# Review of an antibody Fv against a cyanobacterial putative endonuclease

The starting design is an antibody Fv that sits on a patch made mostly of loops. Its target is a putative restriction endonuclease domain-containing protein from Cyanobacteriota. All structures and outcomes here are computed predictions, and none has been tested by experiment.

Target, possibly one domain of the protein: MGNTYTTGFPQHINMSFFLRLPWPEGEPHAYCSHESAEYLADLLGKRAAIRQAKPITLPNDSEPEPDIAIVQRLGREYREHHPYPENIFWLIEYANSSLEKDLERKSKIYAEAGILEYWVVNLKKLHLVVFREILDGEYATKLTLTAGTIQPLAFPDISIAVEQIINS

Starting design: VH: EVQLVESGGGLVQPGGSLRLSCAASGFTADNSIAHWVRQAPGKGLEWVASIVLSSGTTYYADSVKGRFTISADTSKNTAYLQMNSLRAEDTAVYYCARESFSDSGPVFLGFDYWGQGTLVTVSS VL: DIQMTQSPSSLSASVGDRVTITCRASQSINNYLAWYQQKPGKAPKLLIYSASTLQSGVPSRFSGSRSGTDFTLTISSLQPEDFATYYCQQNYLGYTWYTFGQGTKVEIK

Structure prediction before any mutation:
Amino acid sequence: MGNTYTTGFPQHINMSFFLRLPWPEGEPHAYCSHESAEYLADLLGKRAAIRQAKPITLPNDSEPEPDIAIVQRLGREYREHHPYPENIFWLIEYANSSLEKDLERKSKIYAEAGILEYWVVNLKKLHLVVFREILDGEYATKLTLTAGTIQPLAFPDISIAVEQIINS
Amino acid sequence: EVQLVESGGGLVQPGGSLRLSCAASGFTADNSIAHWVRQAPGKGLEWVASIVLSSGTTYYADSVKGRFTISADTSKNTAYLQMNSLRAEDTAVYYCARESFSDSGPVFLGFDYWGQGTLVTVSS
Amino acid sequence: DIQMTQSPSSLSASVGDRVTITCRASQSINNYLAWYQQKPGKAPKLLIYSASTLQSGVPSRFSGSRSGTDFTLTISSLQPEDFATYYCQQNYLGYTWYTFGQGTKVEIK
Repeated sequence: MGNTYTTGFPQHINMSFFLRLPWPEGEPHAYCSHESAEYLADLLGKRAAIRQAKPITLPNDSEPEPDIAIVQRLGREYREHHPYPENIFWLIEYANSSLEKDLERKSKIYAEAGILEYWVVNLKKLHLVVFREILDGEYATKLTLTAGTIQPLAFPDISIAVEQIINS
Repeated sequence: EVQLVESGGGLVQPGGSLRLSCAASGFTADNSIAHWVRQAPGKGLEWVASIVLSSGTTYYADSVKGRFTISADTSKNTAYLQMNSLRAEDTAVYYCARESFSDSGPVFLGFDYWGQGTLVTVSS
Repeated sequence: DIQMTQSPSSLSASVGDRVTITCRASQSINNYLAWYQQKPGKAPKLLIYSASTLQSGVPSRFSGSRSGTDFTLTISSLQPEDFATYYCQQNYLGYTWYTFGQGTKVEIK
């Protein structure tokens, strides 16, 4: 007797599962993203809110889910809407080298949306790419870091150890 | 009370150099940003350069990049602006200013302390 | 590059008048906008930060507001000491770090 059950999820739920979530790349991705979020939460305290794999709302109403979004601490207001670009201090995405080209395309989407700072961690090359300074809808500054510290634009008094972000 | 006093202004020929100083007193925290802002005669305010005193991070206006260098000596509570390759359009009153940090958000709350300015004239 | 456009460039007013000065940002800057007052021969003085928060010691007749990318400084009842030039400044992260408007001169009528 064959299997007579259908294992379908409601189409609404399946569409969210398929279309919106960047899939984790495995345990190194999940571990590094989580450890980075804890590290940043300790550094920033109440000066910002840290959102992990949660939606943001872009001007075209798309709702990507970056691995980490550092945003204004607006508390219960986020029950009414996702963060808009003006609520976002910066975004962090984790990738291996096979995703680097796609993340460069994503940088244009974020720059056009007015997100001032965007970080890409390459887990295979163990480097941090930092995009800044929007000019004509593109980031005009790109830094590649493997060690040392960096200060986010919104918190230039906070020194973030690059190794804590790339090699947790 | 916080006081900022600029010095080092004067008359210089085009292509010359000057070093401005901004001595702070009554300001004991290194959790601020030091700024230079200039104002050409009869004109508005123009931001020039900034240094985050805790990290040493520096920022420059495009009009001065490569020619001006901001620095600080926190042991002397003094910020500096090294101005090289001066041009006639650099003629202005140069103010130093400070921006205090916020405990509850991003740091940028406006320039809450200002010096009285020092005049730099670049003329043949 | 974020441009800050102030209007008017100057105005004449009498003591007691309500005065409104507008500053428009070329892009969204959230509420990261400050207002400064400058009297002739003096350094600027911070009046308002975060678009609407009064700096300590600033009289309550000064107020700031935001509507999208339009920012307004209002003096509810102009006093003799308020004749000055007023500047807005964006300090929103990561563009050309700080941009001032061109100024608005408030003169006695």

Numbering is sequential along each chain, not by an antibody scheme. The heavy-chain CDR-H2 and CDR-H3 loops cover target Q151 and A154 to D157, and CDR-H3 also reaches target R47 and F89. The light-chain CDR-L3 lies against target L116, L153 and A154, while CDR-L1 meets target E86. Each step edits the template, meaning the best design so far.

## Step 1: light-chain G94K and Y95G

In CDR-L3, G94 grazes target L116 and E133, and Y95 rests on L116. With lysine and glycine in their places, the modelled interaction gets much weaker. No reliable pose emerges, so the cause is uncertain, but moving the glycine may reshape the loop.

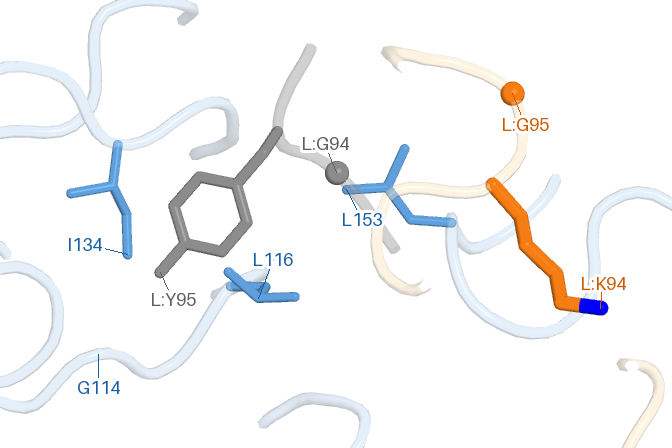
Light-chain G94K and Y95G overlaid on the earlier pose, with old side chains gray, new ones orange, and target G114, L116, I134 and L153 blue. Each close-up shows one of several predicted models, with close polar atoms joined by dashes; the text follows the consensus of the predictions, so the two can differ.

## Step 2: light-chain N30L and Y95L

Leucine replaces both CDR-L1 N30, which contacts target E86, and CDR-L3 Y95, which contacts target L116. The modelled interaction gets stronger, and this becomes the template.

Light-chain L30 covers target P85, E86 and G114, while light-chain L95 meets target P156. Light-chain Q27 and Y92 gain hydrogen bonds to the target backbone at D136 and G114 respectively, and Y92 also reaches target I134. The light chain seems to settle more snugly, though neither edit can be credited alone.

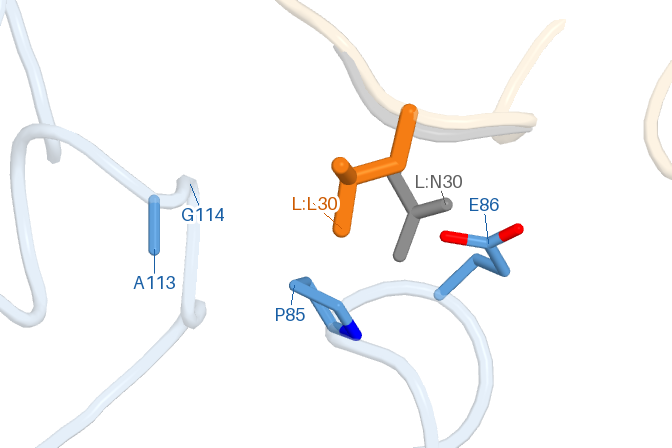
Light-chain N30L near target P85, E86, A113 and G114, with the old binder overlaid on the new pose.

## Step 3: heavy-chain V52A and F108Y

CDR-H2 V52 touches target P156 and D157, and CDR-H3 F108 lies across target L153, A154 and P156. Together the edits weaken the modelled interaction.

The alanine keeps valine's partners, but the tyrosine retains only A154. Its hydroxyl may suit this nonpolar patch poorly, and new hydrogen bonds from heavy-chain S54 and S55 to the target backbone do not compensate.

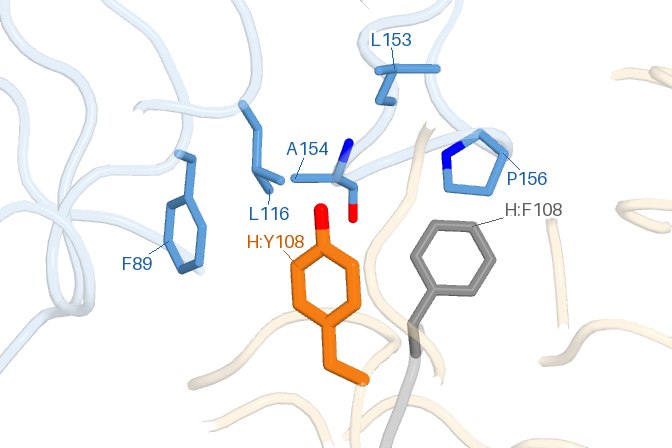
Heavy-chain F108Y with target F89, L116, L153, A154 and P156.

## Step 4: light-chain L30I and Y92V

Light-chain L30 covers target P85, E86 and G114. Light-chain Y92 contacts target L116 and I134 and hydrogen-bonds to the G114 backbone. The modelled interaction comes out weaker.

The isoleucine trades P85 for L116, the valine keeps only L116, and light-chain Q27 loses its bond to target D136. Valine is probably too short to replace the ring.

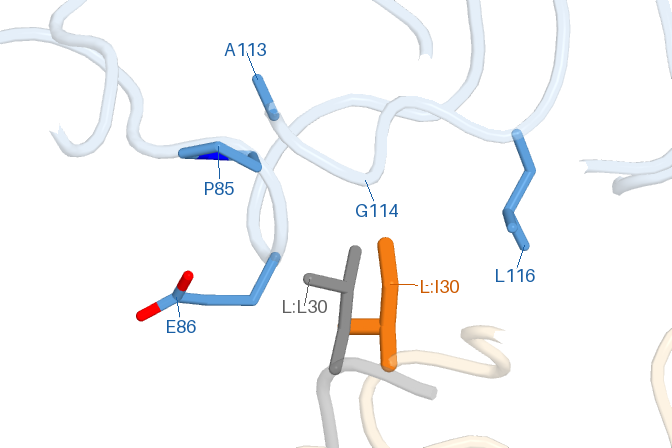
Light-chain L30I with target P85, E86, G114 and L116.

## Step 5: heavy-chain F108I and light-chain Y32L

Heavy-chain F108 sits on target L153, A154 and P156, while Y32 in CDR-L1 only brushes target L116. Making both aliphatic leaves the modelled interaction far weaker, with no dependable pose. One or both rings may supply bulk that seats the loops.

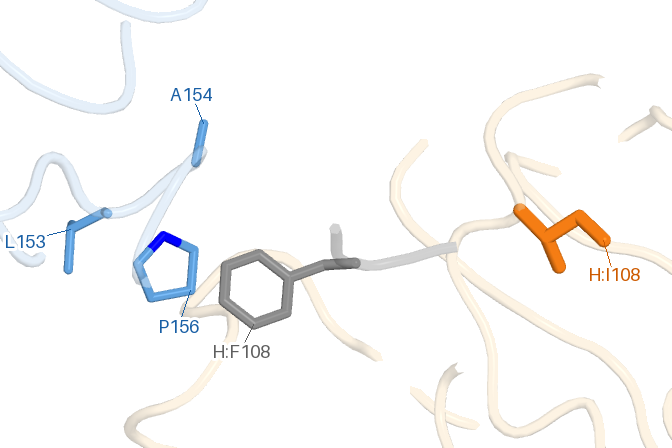
Heavy-chain F108I overlaid on the earlier pose, with target L153, A154 and P156.

## Step 6: heavy-chain S102L and light-chain Y92G

The backbone of CDR-H3 S102 hydrogen-bonds to target R47, and light-chain Y92 engages target G114, L116 and I134. The modelled interaction weakens sharply, and the binder's placement becomes uncertain. Removing the whole tyrosine side chain is a plausible cause, although the leucine may contribute.

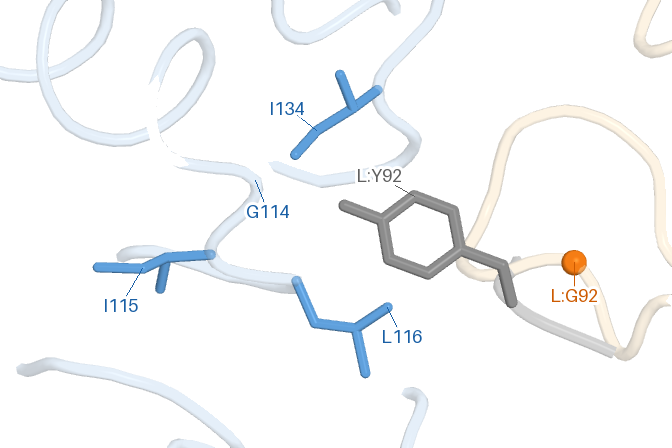
Light-chain Y92G overlaid on the earlier pose, with target G114, I115, L116 and I134.

## Step 7: light-chain Y32I and L95Y

Light-chain Y32 skims target L116, and light-chain L95, here returned to tyrosine, rests on target P156. The result is a weaker modelled interaction.

The isoleucine still only skims L116, while the tyrosine contacts target E133 instead of P156. Together with step 2, this suggests that a smaller nonpolar residue fits position 95 better.

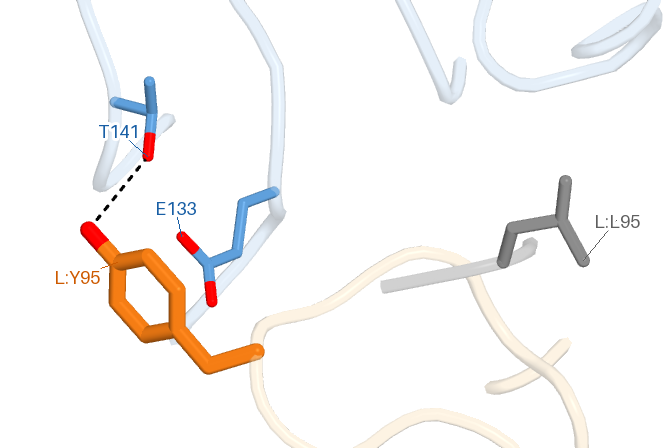
Light-chain L95Y near target E133 and T141, with the old binder overlaid on the new pose.

## Step 8: heavy-chain G105D and light-chain Q27Y

CDR-H3 G105 hydrogen-bonds through its backbone to target R47, and CDR-L1 Q27 bonds to the target backbone at I134 and D136. The modelled interaction gets much weaker, leaving no trustworthy pose. Aspartate may strain a turn that favors glycine, and tyrosine is unlikely to reproduce the amide's bonds.

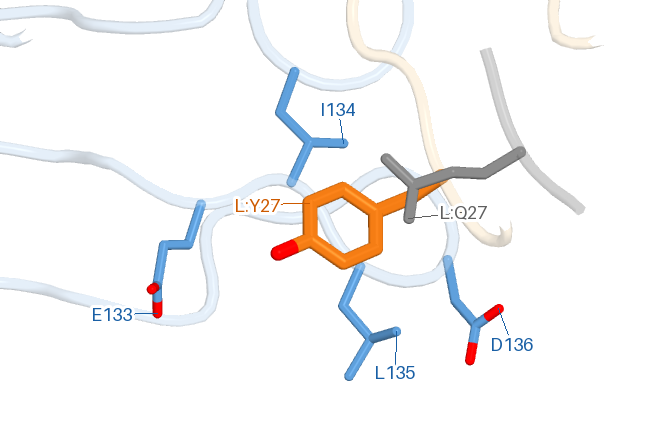
Light-chain Q27Y with target E133, I134, L135 and D136.

## Step 9: heavy-chain D103E and light-chain Q27D

CDR-H3 D103 has marginal contact with target R47, while light-chain Q27 holds the backbone of target I134 and D136. After these edits the modelled interaction is weaker.

The glutamate only grazes target K46 and R47. The new aspartate lies close to D136, so repulsion between like charges probably replaces useful hydrogen bonding.

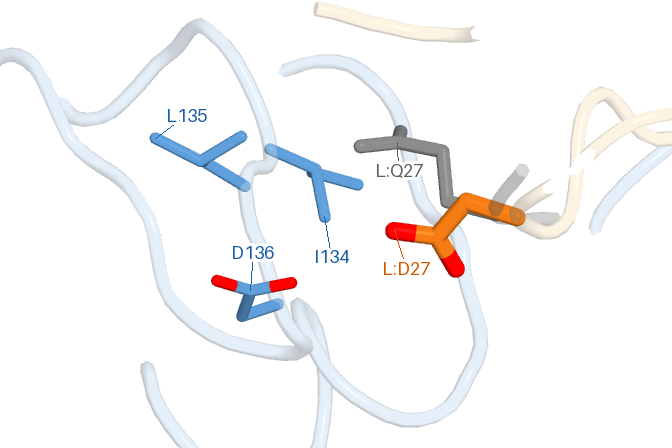
Light-chain Q27D with target I134, L135 and D136.

## Step 10: light-chain Q27V and Y32W

Light-chain Q27 bonds to target I134 and D136, and light-chain Y32 lightly touches target L116. This pair weakens the modelled interaction.

The tryptophan reaches target F89, but the valine finds no lasting partner, and contacts with target P85, I134 and L153 are lost elsewhere. The missing amide, or displacement by the larger ring, could be responsible.

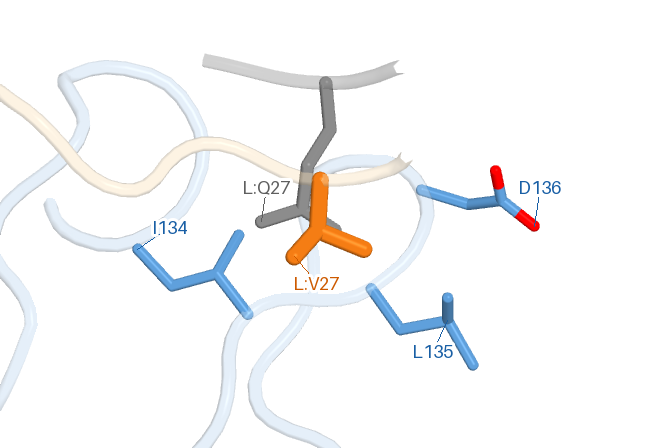
Light-chain Q27V with target I134, L135 and D136.

## Step 11: heavy-chain F108Y and light-chain G94V

Heavy-chain F108 spans target L153, A154 and P156, and light-chain G94 just reaches L153. The modelled interaction gets weaker.

The tyrosine hydrogen-bonds to the L153 backbone and keeps A154 but loses P156. The valine only brushes target L116 and L153, and light-chain Q27 loses its bond to target D136. As in step 3, added hydrogen bonding seems a poor exchange for phenylalanine's broad contact.

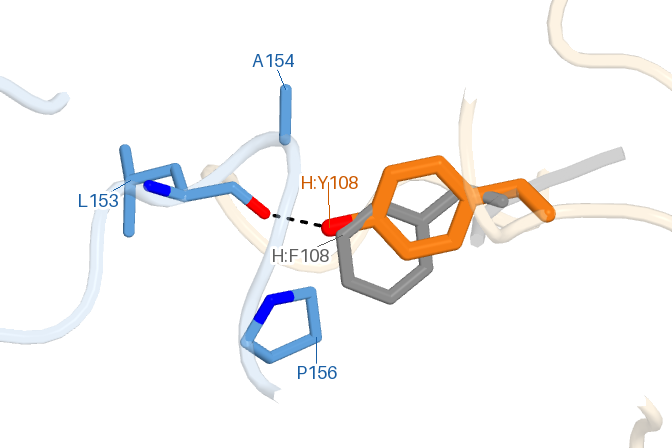
Heavy-chain F108Y with target L153, A154 and P156.

## Step 12: heavy-chain F108V and light-chain L93Y

Heavy-chain F108 covers target L153, A154 and P156, while CDR-L3 L93 leans on target E133. The modelled interaction becomes far weaker, and no pose is convincing. Valine may leave a gap, and tyrosine may crowd the target loop.

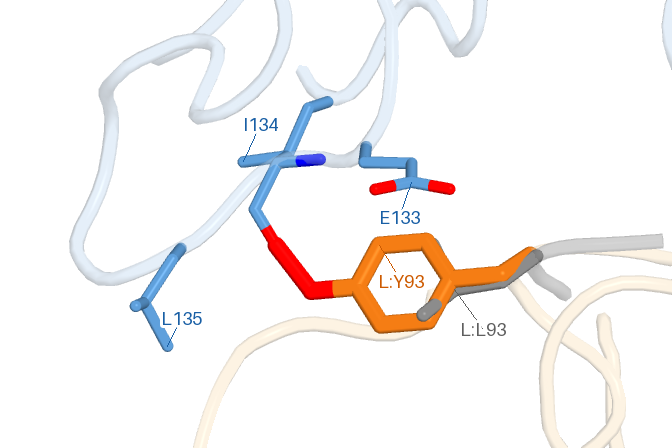
Light-chain L93Y with target E133, I134 and L135.

## Step 13: heavy-chain S55T and light-chain L95P

CDR-H2 S55 grazes target P156, and light-chain L95 contacts it more fully. The modelled interaction strengthens, so both edits enter the template.

The threonine rests against target D157, and the proline stays on P156. Threonine's extra methyl may improve the fit, and proline may stiffen CDR-L3 in a useful shape, but their effects cannot be separated.

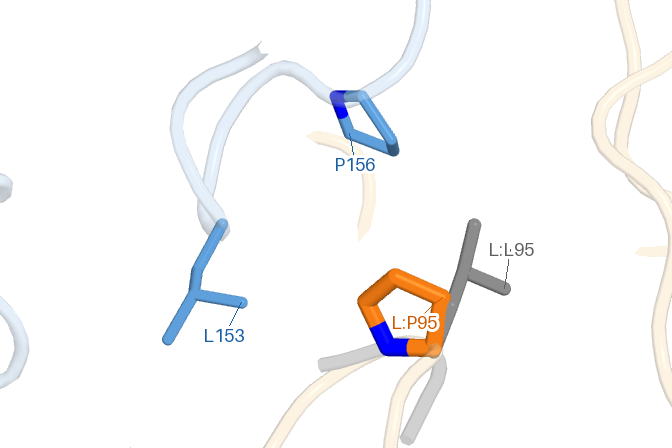
Light-chain L95P with target L153 and P156.

## Step 14: light-chain Q27L and L93M

Light-chain Q27 still bonds to the backbone of target I134 and D136, and light-chain L93 lies against target E133. A much weaker modelled interaction follows, without a reliable pose. Leucine's side chain cannot hydrogen-bond and methionine is more flexible, so both may loosen the hold on this target loop.

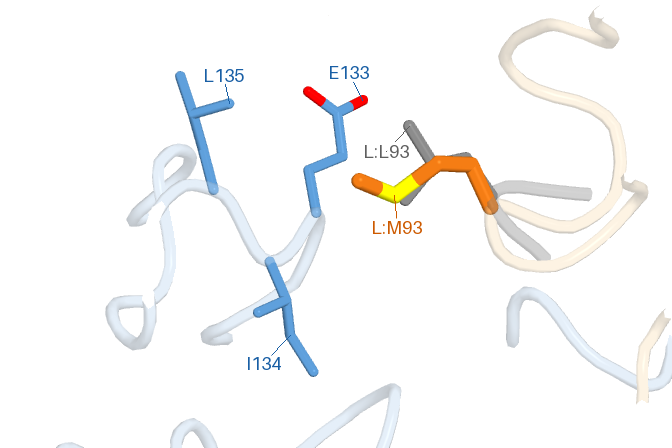
Light-chain L93M with target E133, I134 and L135.

## Step 15: light-chain Q27Y and L30A

These edits replace the glutamine bonded to target I134 and D136 and the leucine resting on target P85 and E86. The modelled interaction weakens.

The tyrosine makes no persistent contact, and the alanine keeps only E86. Gains elsewhere include a salt bridge from light-chain R66 to E86 and a hydrogen bond from heavy-chain T55 to the target P156 backbone. The losses apparently outweigh them: heavy-chain V107 also gives up a backbone bond to target A154, and light-chain Y32 and Y92 slip from target L116 and I134 respectively.

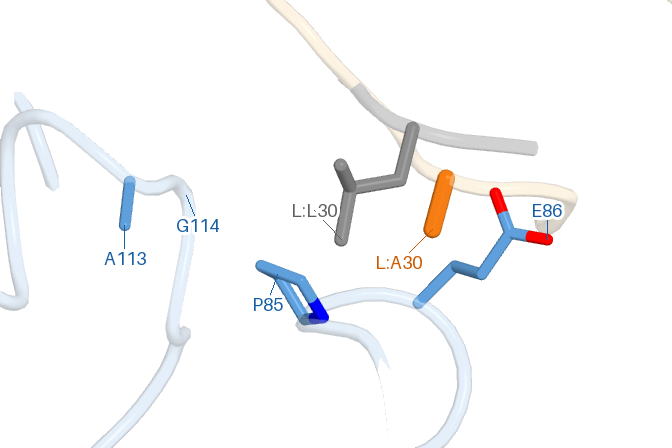
Light-chain L30A with target P85, E86, A113 and G114.

## Step 16: light-chain Y92T and T96H

In CDR-L3, Y92 engages target G114, L116 and I134, while T96 touches and hydrogen-bonds to target E133. Here the modelled interaction gets weaker.

The new threonine hardly reaches L116, and the histidine only grazes E133. Light-chain L93 shifts from E133 to target L153, and light-chain P95 from target P156 to E133. The loop seems to reposition once its anchors are gone.

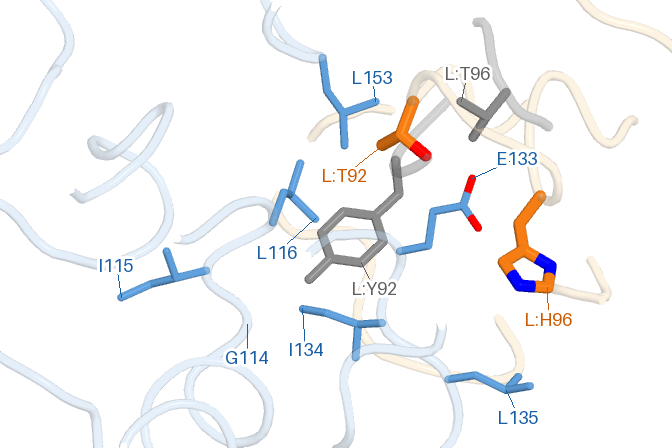
Light-chain Y92T and T96H with target G114, L116, E133, I134 and L153.

## Step 17: heavy-chain E99I and light-chain Y92F

CDR-H3 E99 has no stable contact with the target. Light-chain Y92 lies on target L116 and I134 and hydrogen-bonds to the target G114 backbone. The modelled interaction gets stronger, and both edits are kept.

The phenylalanine contacts the same residues without the hydrogen bond, and light-chain L30 regains G114, suggesting that the ring matters more than the hydroxyl. The isoleucine also lacks stable target contact, so contacts do not explain any part it plays.

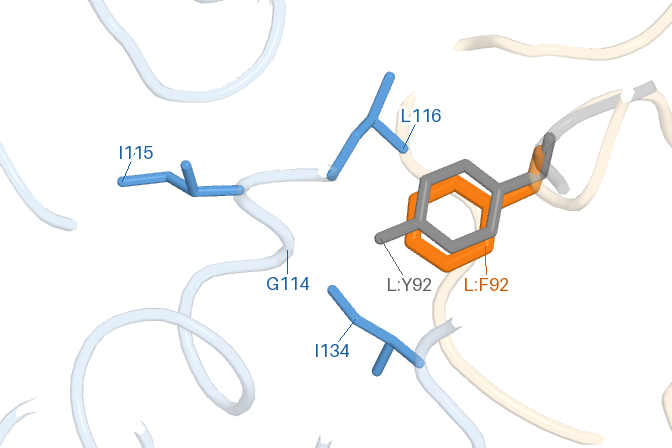
Light-chain Y92F with target G114, I115, L116 and I134.

## The resulting design and what the target wants

The best design comes from step 17 and carries heavy-chain S55T and E99I with light-chain N30L, Y92F and Y95P. Its modelled interaction is much stronger than the starting design's, and its interface is predicted with confidence.

Final design: VH: EVQLVESGGGLVQPGGSLRLSCAASGFTADNSIAHWVRQAPGKGLEWVASIVLSTGTTYYADSVKGRFTISADTSKNTAYLQMNSLRAEDTAVYYCARISFSDSGPVFLGFDYWGQGTLVTVSS VL: DIQMTQSPSSLSASVGDRVTITCRASQSILNYLAWYQQKPGKAPKLLIYSASTLQSGVPSRFSGSRSGTDFTLTISSLQPEDFATYYCQQNFLGPTWYTFGQGTKVEIK

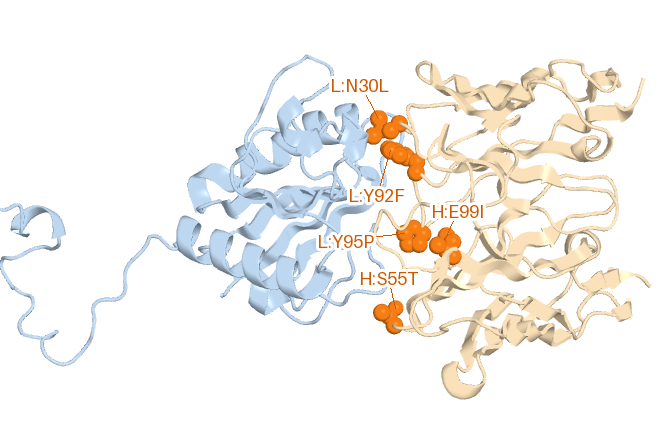
The whole final complex, with the target pale blue, the binder pale orange and side chains that differ from the start as orange spheres.

Because every step pairs edits, preferences at single positions are inferences. The predictions favor a nonpolar center built on phenylalanines: heavy-chain F108 against target L116 and A154, and light-chain F92 against target G114, L116 and I134. Around them they favor light-chain L30 on target P85, E86 and G114, light-chain Y32 on L116, and a compact nonpolar residue such as light-chain P95 on target L153 and P156. Heavy-chain V52, T55, F101 and V107 cover target A154, P156 and D157, and heavy-chain P106 meets target F89.

Along the target loop from E133 to D136, the predictions favor neutral hydrogen-bonding side chains: light-chain Q27 for the backbone and light-chain T96 for E133, with light-chain L93 alongside.

They disfavor acidic, aliphatic or aromatic replacements for light-chain Q27, small residues at light-chain 92, and tyrosine or branched aliphatics at heavy-chain 108. Variants that replace light-chain G94, light-chain L93 or heavy-chain G105 also fare poorly. Overall, they favor preserving broad nonpolar contact over trading it for a new polar bond.